Biochemist: The target is the bifunctional protein PyrR from Endomicrobiia: MSDIILDSKSFQSAVSKISREISDNNKNIREVAIIGIQNKGVFLAKRILAEIAKLAGIGRSLIPFGTLDITLYRDDLDDLGSKIPVIKDTVIPFDTSRKNIILIDDVLYTGRTVRAALDVLMDFGRPKSIQLAVLIDRGFRELPIEAKYIGIRYQSEELIKVECKETDGVDRVTFIK

The starting minibinder is: SLRARVDAVVRLAKANPDDLAVLQRLKALFFPLQREVEAGKLSAEEADEIQDDIDRHIDLNTREIERVLRERAAQ

The predicted pose of the binder on its target:
């Protein structure tokens, strides 16, 4: 029928589910900080931050936000035909010590991207905890790494593609055959 | 003041939309912003407005730099 795993509506529902779960599990919002893994994780993280701030009745800027680039340590499974340079950067303008960090990525696969991100984060300080949130748990772990917050679990041999309005004009998840 | 610093860097960003060093100066503004938020020196509305202004110009200049790089790669 369709190669769509998440359409625009279900994509949004998954983001809202993750946001509510994070809010429910982190009652002391002053201890929360949000970090998105470049690129798609950053787009998701900004949306999740906005929803959490709304749920808490506070301004977005009161929740510290950062971005993390680990391109040197990840397998690139999306946009395989593109040779276009993308500017990515690590910007963490707050002290991570004693924060409950919500680390956000689009897809959890082998765990290698998350392991690299954890290595980098531990260089910035001593967070109280790091909680992983992903839009999709694709399965096929090669490391003992799991997300605390999962939009949807979808295990398939086929590669998947996450599209976000910010870069693709649409929110959806499809597979690449 | 922070607003004045932001405005000065934004003016540089508008004048130099494909300059990577200017983009890095925009990103660096988040550090003093975070410090003033933590110190309670900004209302939530002020902080959100400054954050949005910085983000908007980061996005604009990032897109312009990537466009220029794309054009150079196509030559």
């Amino acid at each position: 029928m369709s190669d769509i795993i998440l359409d625009s509506k279900s994509f949004q529902s998954a983001v809202s589910k993750i946001s509510r779960e994070i809010s429910d599990n982190n009652k002391n919002i002053r201890e929360v900080a949000i970090i998105g893994i470049q690129n798609k994780g950053v787009f998701l993280a900004k949306r999740i931050l906005a929803e959490i701030a709304k749920l808490a009745g506070i301004g977005r800027s009161l929740i510290p936000f950062g971005t993390l680039d680990i391109t040197l340590y990840r397998d690139d499974l999306d946009d395989l035909g593109s040779k276009i340079p993308v500017i990515k950067d690590t910007v963490i303008p707050f002290d991570t010590s004693r924060k409950n960090i919500i680390l956000i990525d689009d897809v959890l696969y082998t765990g290698r991207t998350v392991r690299a991100a954890l290595d980098v984060l531990m260089d910035f300080g001593r967070p109280k905890s790091i909680q992983l949130a992903v839009l999709i748990d694709r399965g096929f772990r090669e490391l003992p790494i799991e997300a605390k917050y999962i939009g949807i679990r979808y295990q398939s041999e086929e590669l998947i593609k996450v599209e976000c309005k910010e870069t693709d004009g649409v929110d959806r998840v499809t597979f690449i055959k | 003041s922070l607003r004045a610093r932001v405005d000065a860097v934004v003016r540089l960003a508008k004048a130099n939309p494909d300059d990577l060093a200017v983009l890095q100066r925009l990103k660096a503004l988040f550090f003093p912003l975070q410090r003033e938020v933590e110190a309670g020196k900004l209302s939530a509305e002020e902080a959100d407005e400054i954050q949005d202004d910085i983000d908007r110009h980061i996005d604009l200049n990032t897109r312009e730099i990537e466009r220029v790089l794309r054009e150079r790669a196509a030559q």

All structures and binding effects here, however plausible, are computed rather than measured.

If I introduce D52M/I65V into the binder, does predicted binding go down?

Structural biologist: Yes, it drops sharply, so the starting design remains the running best. On the binder's helix 3, D52 forms a salt bridge with target R60, and I65 rests against target I87. Methionine removes the charge and valine shortens the hydrophobic side chain. The mutant cannot be placed reliably on the target, and either replacement could be responsible.

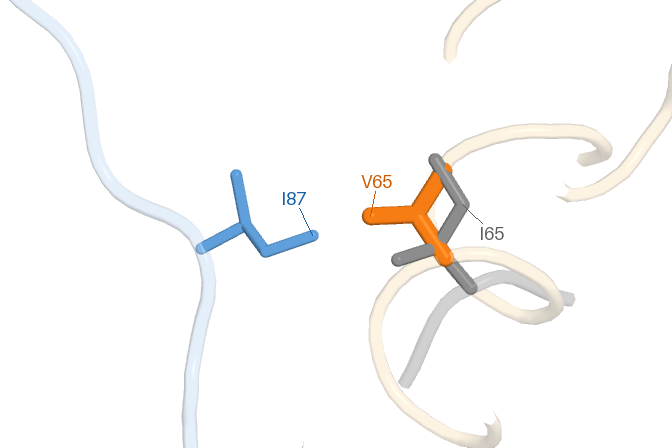
I65V overlaid on the earlier design's pose near target I87, with the old side chain gray, the new one orange and target residues blue. In every panel, a dashed line is a polar contact in that particular model; some don't hold up in repeat predictions, and the text doesn't count them.

Biochemist: Is the F30L/Q51R mutant predicted to be a stronger binder than the running best?

Structural biologist: Yes, stronger, and both replacements carry forward. Leucine at position 30, on helix 2, meets target P93 as phenylalanine does. On helix 3, Q51 only grazes target S61, while arginine also brushes target F65. These small differences don't clearly explain the gain.

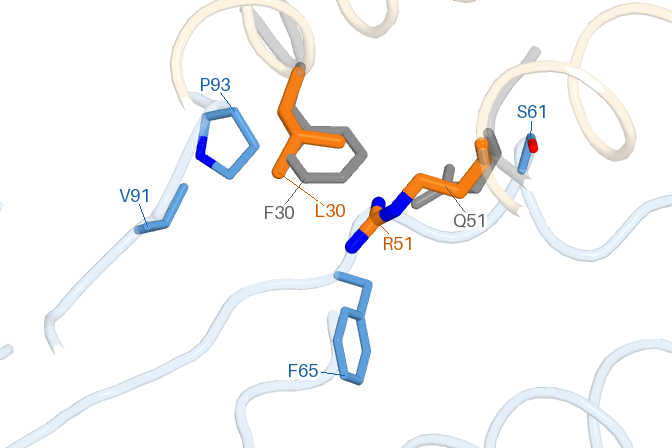
F30L/Q51R with target S61, F65, V91 and P93.

Biochemist: Suppose D48A is introduced into the binder. What happens to its binding?

Structural biologist: It is expected to weaken greatly, so D48 stays. This helix 3 aspartate sits against target G59 and R60, hydrogen bonding to the backbone of R60 and S61 and to the S61 side chain. Alanine's methyl group cannot make those bonds, and no convincing complex emerges, which suggests that D48 is a polar anchor.

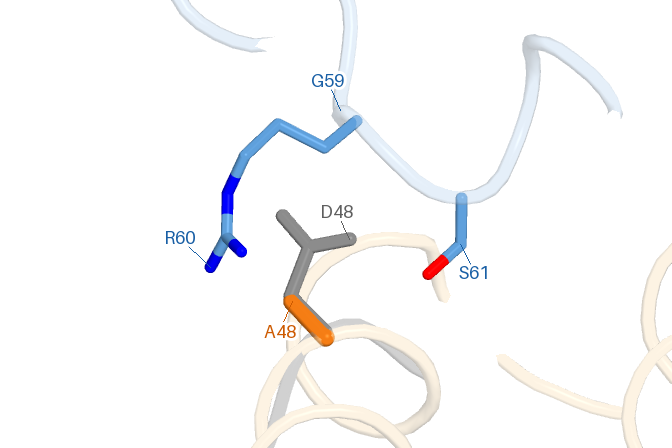
D48A overlaid on the earlier pose, with target G59, R60 and S61.

Biochemist: Should L30V/D55K/R63I be considered a downgrade from the running best?

Structural biologist: Yes, a large predicted downgrade, with no dependable binding mode. Valine shortens the side chain facing target P93. On helix 3, D55K turns a salt bridge partner of target K46 into a like charge, and R63I removes the group that hydrogen bonds to the backbone of target E166. Any of these could contribute.

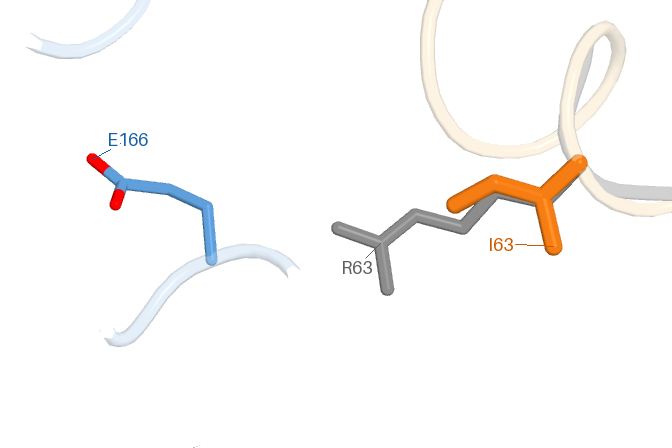
R63I overlaid on the earlier pose, with target E166.

Biochemist: What is your best estimate: does Q34S/E66K strengthen, weaken or preserve binding?

Structural biologist: It weakens it greatly, by this prediction, and leaves the binder's placement uncertain. In the running best, Q34 on helix 2 lies against target P93 and F94, and E66 on helix 3 against target I87. Serine may be too short to fill the first role, while lysine reverses the charge at the second site. Their effects can't be separated here.

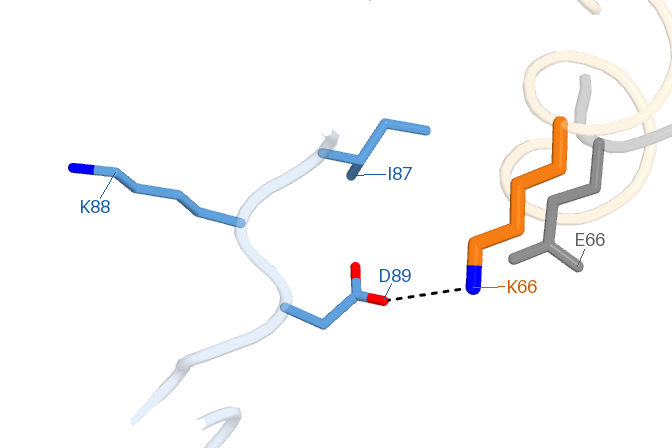
E66K with target I87, K88 and D89.

Biochemist: Could you say whether L30F/A73G is a favourable change for binding?

Structural biologist: It is predicted to be unfavourable, so L30 and A73 stay. The restored phenylalanine still meets target P93, and position 73 makes no lasting target contact with either residue. Leucine may fit the proline better, but glycine could also destabilize the end of helix 3.

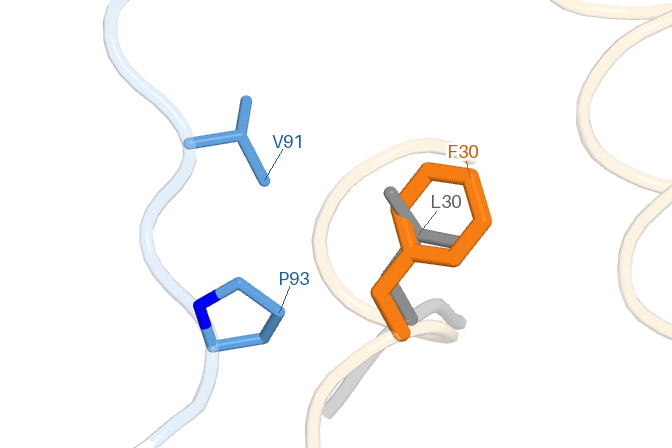
L30F with target V91 and P93.

Biochemist: So if I introduce L30Q/E38H/L69F, does binding go down?

Structural biologist: Yes, modelled binding drops steeply, and no trustworthy arrangement appears. In the running best, L30 contacts target P93, E38 on helix 2 skims target F94, and L69 on helix 3 contacts target I87. A polar glutamine may suit the proline poorly, and phenylalanine may crowd the isoleucine, though I can't exclude a cost from histidine.

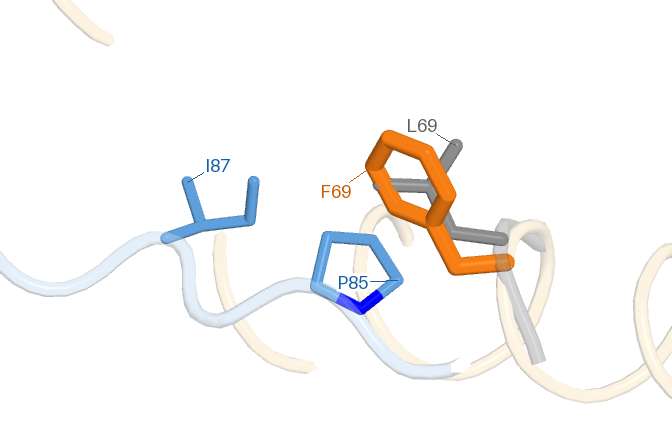
L69F overlaid on the earlier pose, with target P85 and I87.

Biochemist: Is the E66A mutant a stronger binder than the running best?

Structural biologist: No, it is predicted to be weaker. Binder E66 leans on target I87, whereas alanine keeps no consistent contact. Glutamate's methylene groups probably help cover this hydrophobic residue, a job that even a charged side chain can do.

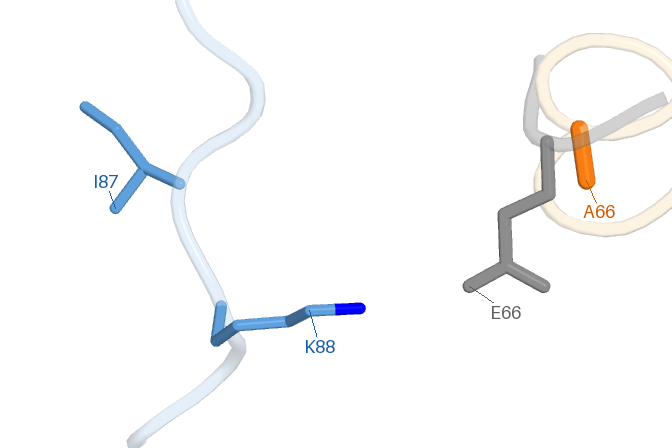
E66A with target I87 and K88.

Biochemist: Suppose the binder carries F31H/E66I/L69V. What happens to binding?

Structural biologist: It is expected to weaken severely, with no well-defined complex. F31 on helix 2 covers target I92 and P93, while binder E66 and L69 both meet target I87. Histidine makes the ring smaller and more polar. Isoleucine and valine branch close to the backbone, which could alter the fit of helix 3. The blame may be shared.

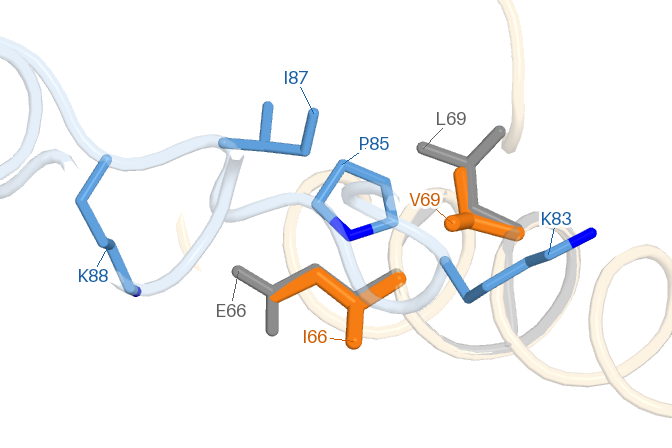
E66I/L69V overlaid on the earlier pose, with target K83, P85, I87 and K88.

Biochemist: Would L20P/L23R count as a downgrade from the running best?

Structural biologist: Yes, a major one in the prediction. Both helix 2 leucines lightly touch target I87. The new arginine presses against I87 and forms a salt bridge with target D89, but the proline has no stable contact, and binder Q34 loses target P93. Proline lacks a backbone amide hydrogen and may distort the helix, or the arginine may shift the binder. A new salt bridge doesn't guarantee a better design.

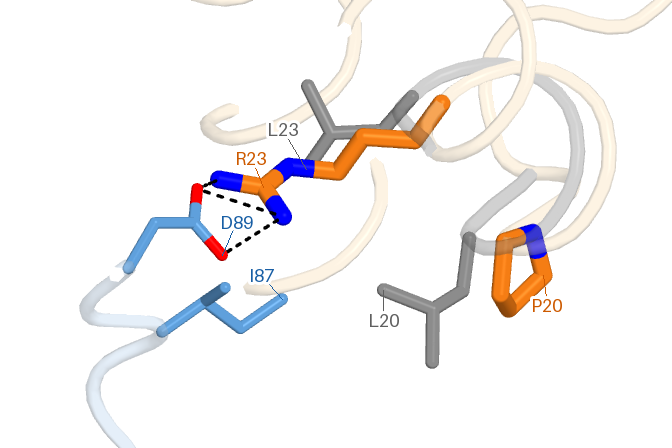
L20P/L23R with target I87 and D89.

Biochemist: By your estimate, does F31L strengthen, weaken or preserve binding?

Structural biologist: It greatly weakens computed binding. Leucine keeps the contact with target P93 but loses I92. Binder Q34 also leaves target P93 and F94 for P64. Since this is a single replacement, I infer that hydrophobicity alone is insufficient at position 31, and that the phenyl ring's size and shape matter.

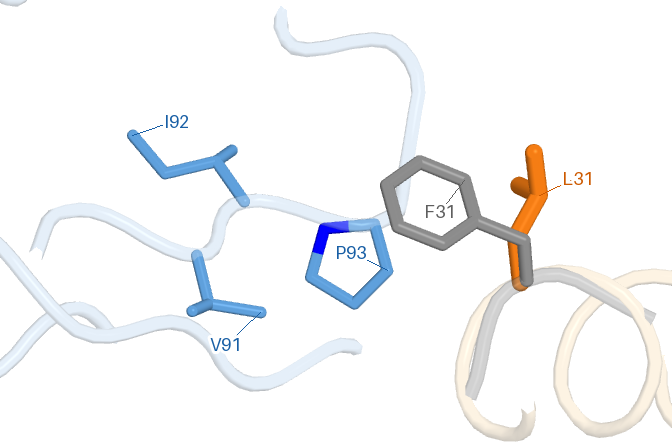
F31L with target V91, I92 and P93.

Biochemist: Is L33F a favourable change for binding the target?

Structural biologist: Yes, it is predicted to be favourable, and it joins F30L/Q51R in the running best. L33 on helix 2 has no persistent target contact, whereas phenylalanine reaches target S61. Binder V37 loses a contact with target L62, but the larger ring apparently more than compensates.

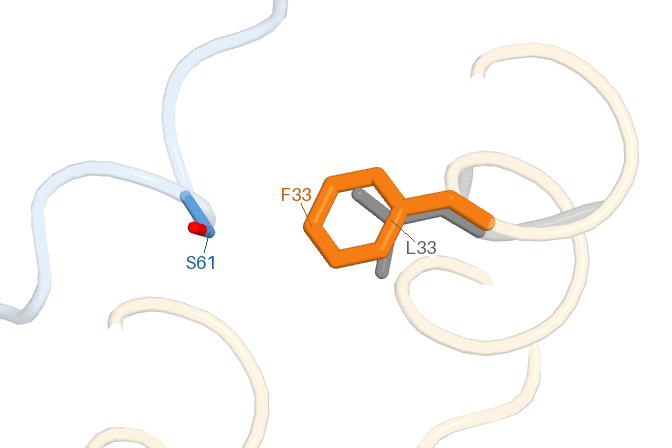
L33F with target S61.

Biochemist: If I introduce K27Q/S43T/L69M, does binding go down?

Structural biologist: No, predicted binding holds about steady, and the running best is unchanged. On helix 2, glutamine keeps K27's contact with target V91 but gives up the salt bridge to target D89 and the hydrogen bond to the backbone of target I87. At position 69, methionine meets target P85 and I87, where leucine now meets I84 and P85. Binder loop position 43 has no regular partner either way. The lysine's polar bonds may be dispensable, or methionine may offset their loss.

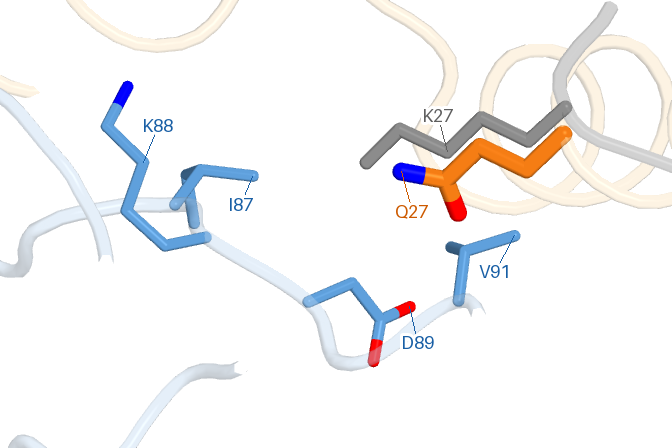
K27Q with target I87, K88, D89 and V91.

Biochemist: Is the S43T/I65V/V68A mutant a stronger binder than the running best?

Structural biologist: No, it is modelled as roughly equivalent and isn't kept. Binder positions 43 and 68, the latter on helix 3, make no sustained target contact before or after, and valine at 65 still reaches target I87. That tolerance points to D52M as the likelier problem in D52M/I65V, although the surrounding sequence differs.

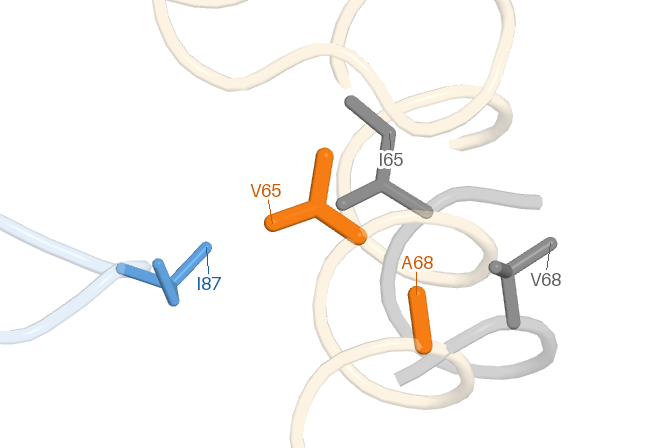
I65V/V68A with target I87.

Biochemist: Suppose Q24R/K27Q/V68A is introduced. What happens to binding?

Structural biologist: It is expected to improve, and all three replacements carry forward. Q24 on helix 2 only brushes target D89. Arginine lies along it, forms a salt bridge with it, and hydrogen bonds to the backbone of target V86 and I87. Binder Q27 again keeps target V91 while losing lysine's polar bonds, A68 stays out of steady contact, and L20 gains target P85. Arginine seems to take over and extend the lysine's role. It is the likeliest source of the gain, since its companions each appear in a neutral mutant, but it isn't tested alone.

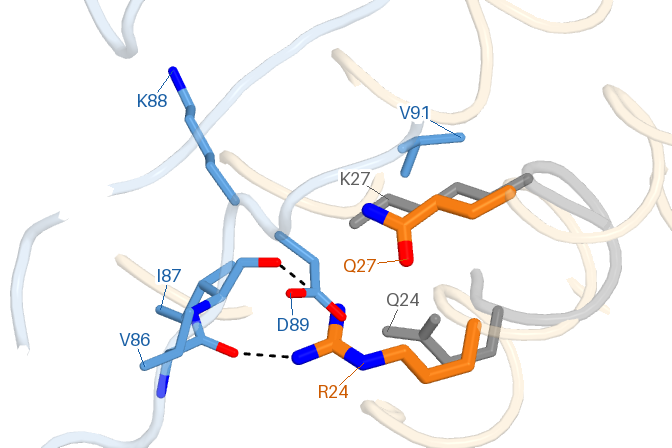
Q24R/K27Q with target V86, I87, K88, D89 and V91.

Biochemist: Should we regard V37E/T62K as a downgrade from the running best?

Structural biologist: Yes, a steep predicted downgrade, without a credible bound position. V37 on helix 2 just touches target S61, and T62 on helix 3 nestles against target I87 and K88. Both replacements add length and charge. Lysine might crowd that site or repel K88, and glutamate might be poorly accommodated too.

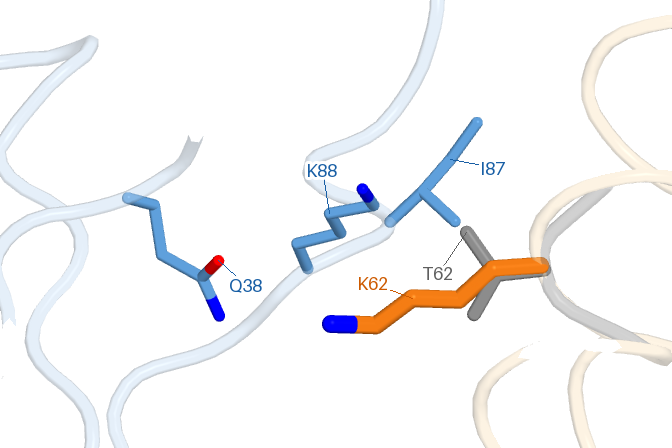
T62K overlaid on the earlier pose, with target Q38, I87 and K88.

Biochemist: Would you estimate that Q34A/D48E strengthens, weakens or preserves binding?

Structural biologist: It weakens predicted binding greatly, and the complex can't be modelled with confidence. Alanine removes most of the side chain facing target P93 and F94. Binder D48 here has a salt bridge with target R60 as well as its hydrogen bonds to R60 and S61. Glutamate keeps the charge, but its extra methylene may misalign that network. Either replacement could account for the loss.

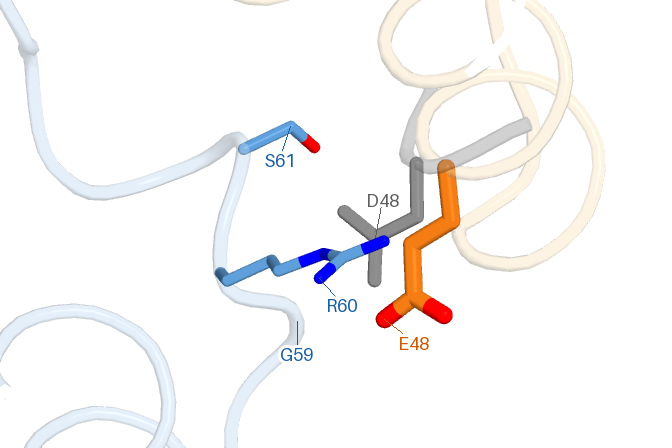
D48E with target G59, R60 and S61.

Biochemist: Which design comes out best overall?

Structural biologist: The one carrying Q24R/K27Q/F30L/L33F/Q51R/V68A. It is predicted to be far better than the start, and its interface is modelled with confidence. Its sequence is: SLRARVDAVVRLAKANPDDLAVLRRLQALLFPFQREVEAGKLSAEEADEIRDDIDRHIDLNTREIERALRERAAQ

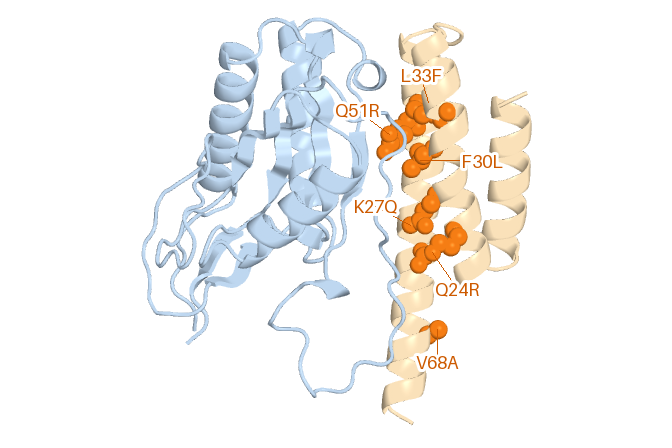
The whole final complex, with the target pale blue, the binder pale orange and side chains that differ from the start as orange spheres.

Biochemist: What does this target want from a binder?

Structural biologist: The predictions favor two helices that cover the hydrophobic residues of the target's loop from I84 to F94. On helix 2, that means phenylalanine at 31 against target I92 and P93, leucine at 30 against V91 and P93, and glutamine at 34 against P93 and F94. Phenylalanine at 33 also helps, although its contact with target S61 isn't evident in the final complex. On helix 3, binder T62, I65 and L69 surround target I87. Valine at 65 and methionine at 69 appear tolerable, and glutamate does better than alanine at 66.

They also favor well-placed charges: aspartate at binder 48 for target R60 and S61, aspartates at 52 and 59 for target R60 and K46 respectively, and arginine at 24 for target D89 and the nearby backbone. Binder R51 adds packing against target F65.

The clearest things to avoid are trimming binder D48 or E66 to alanine and exchanging F31 for leucine. Proline in helix 2, charge reversals at 55 and 66, and lysine at 62 also look risky, though that evidence comes only from mutants with several replacements.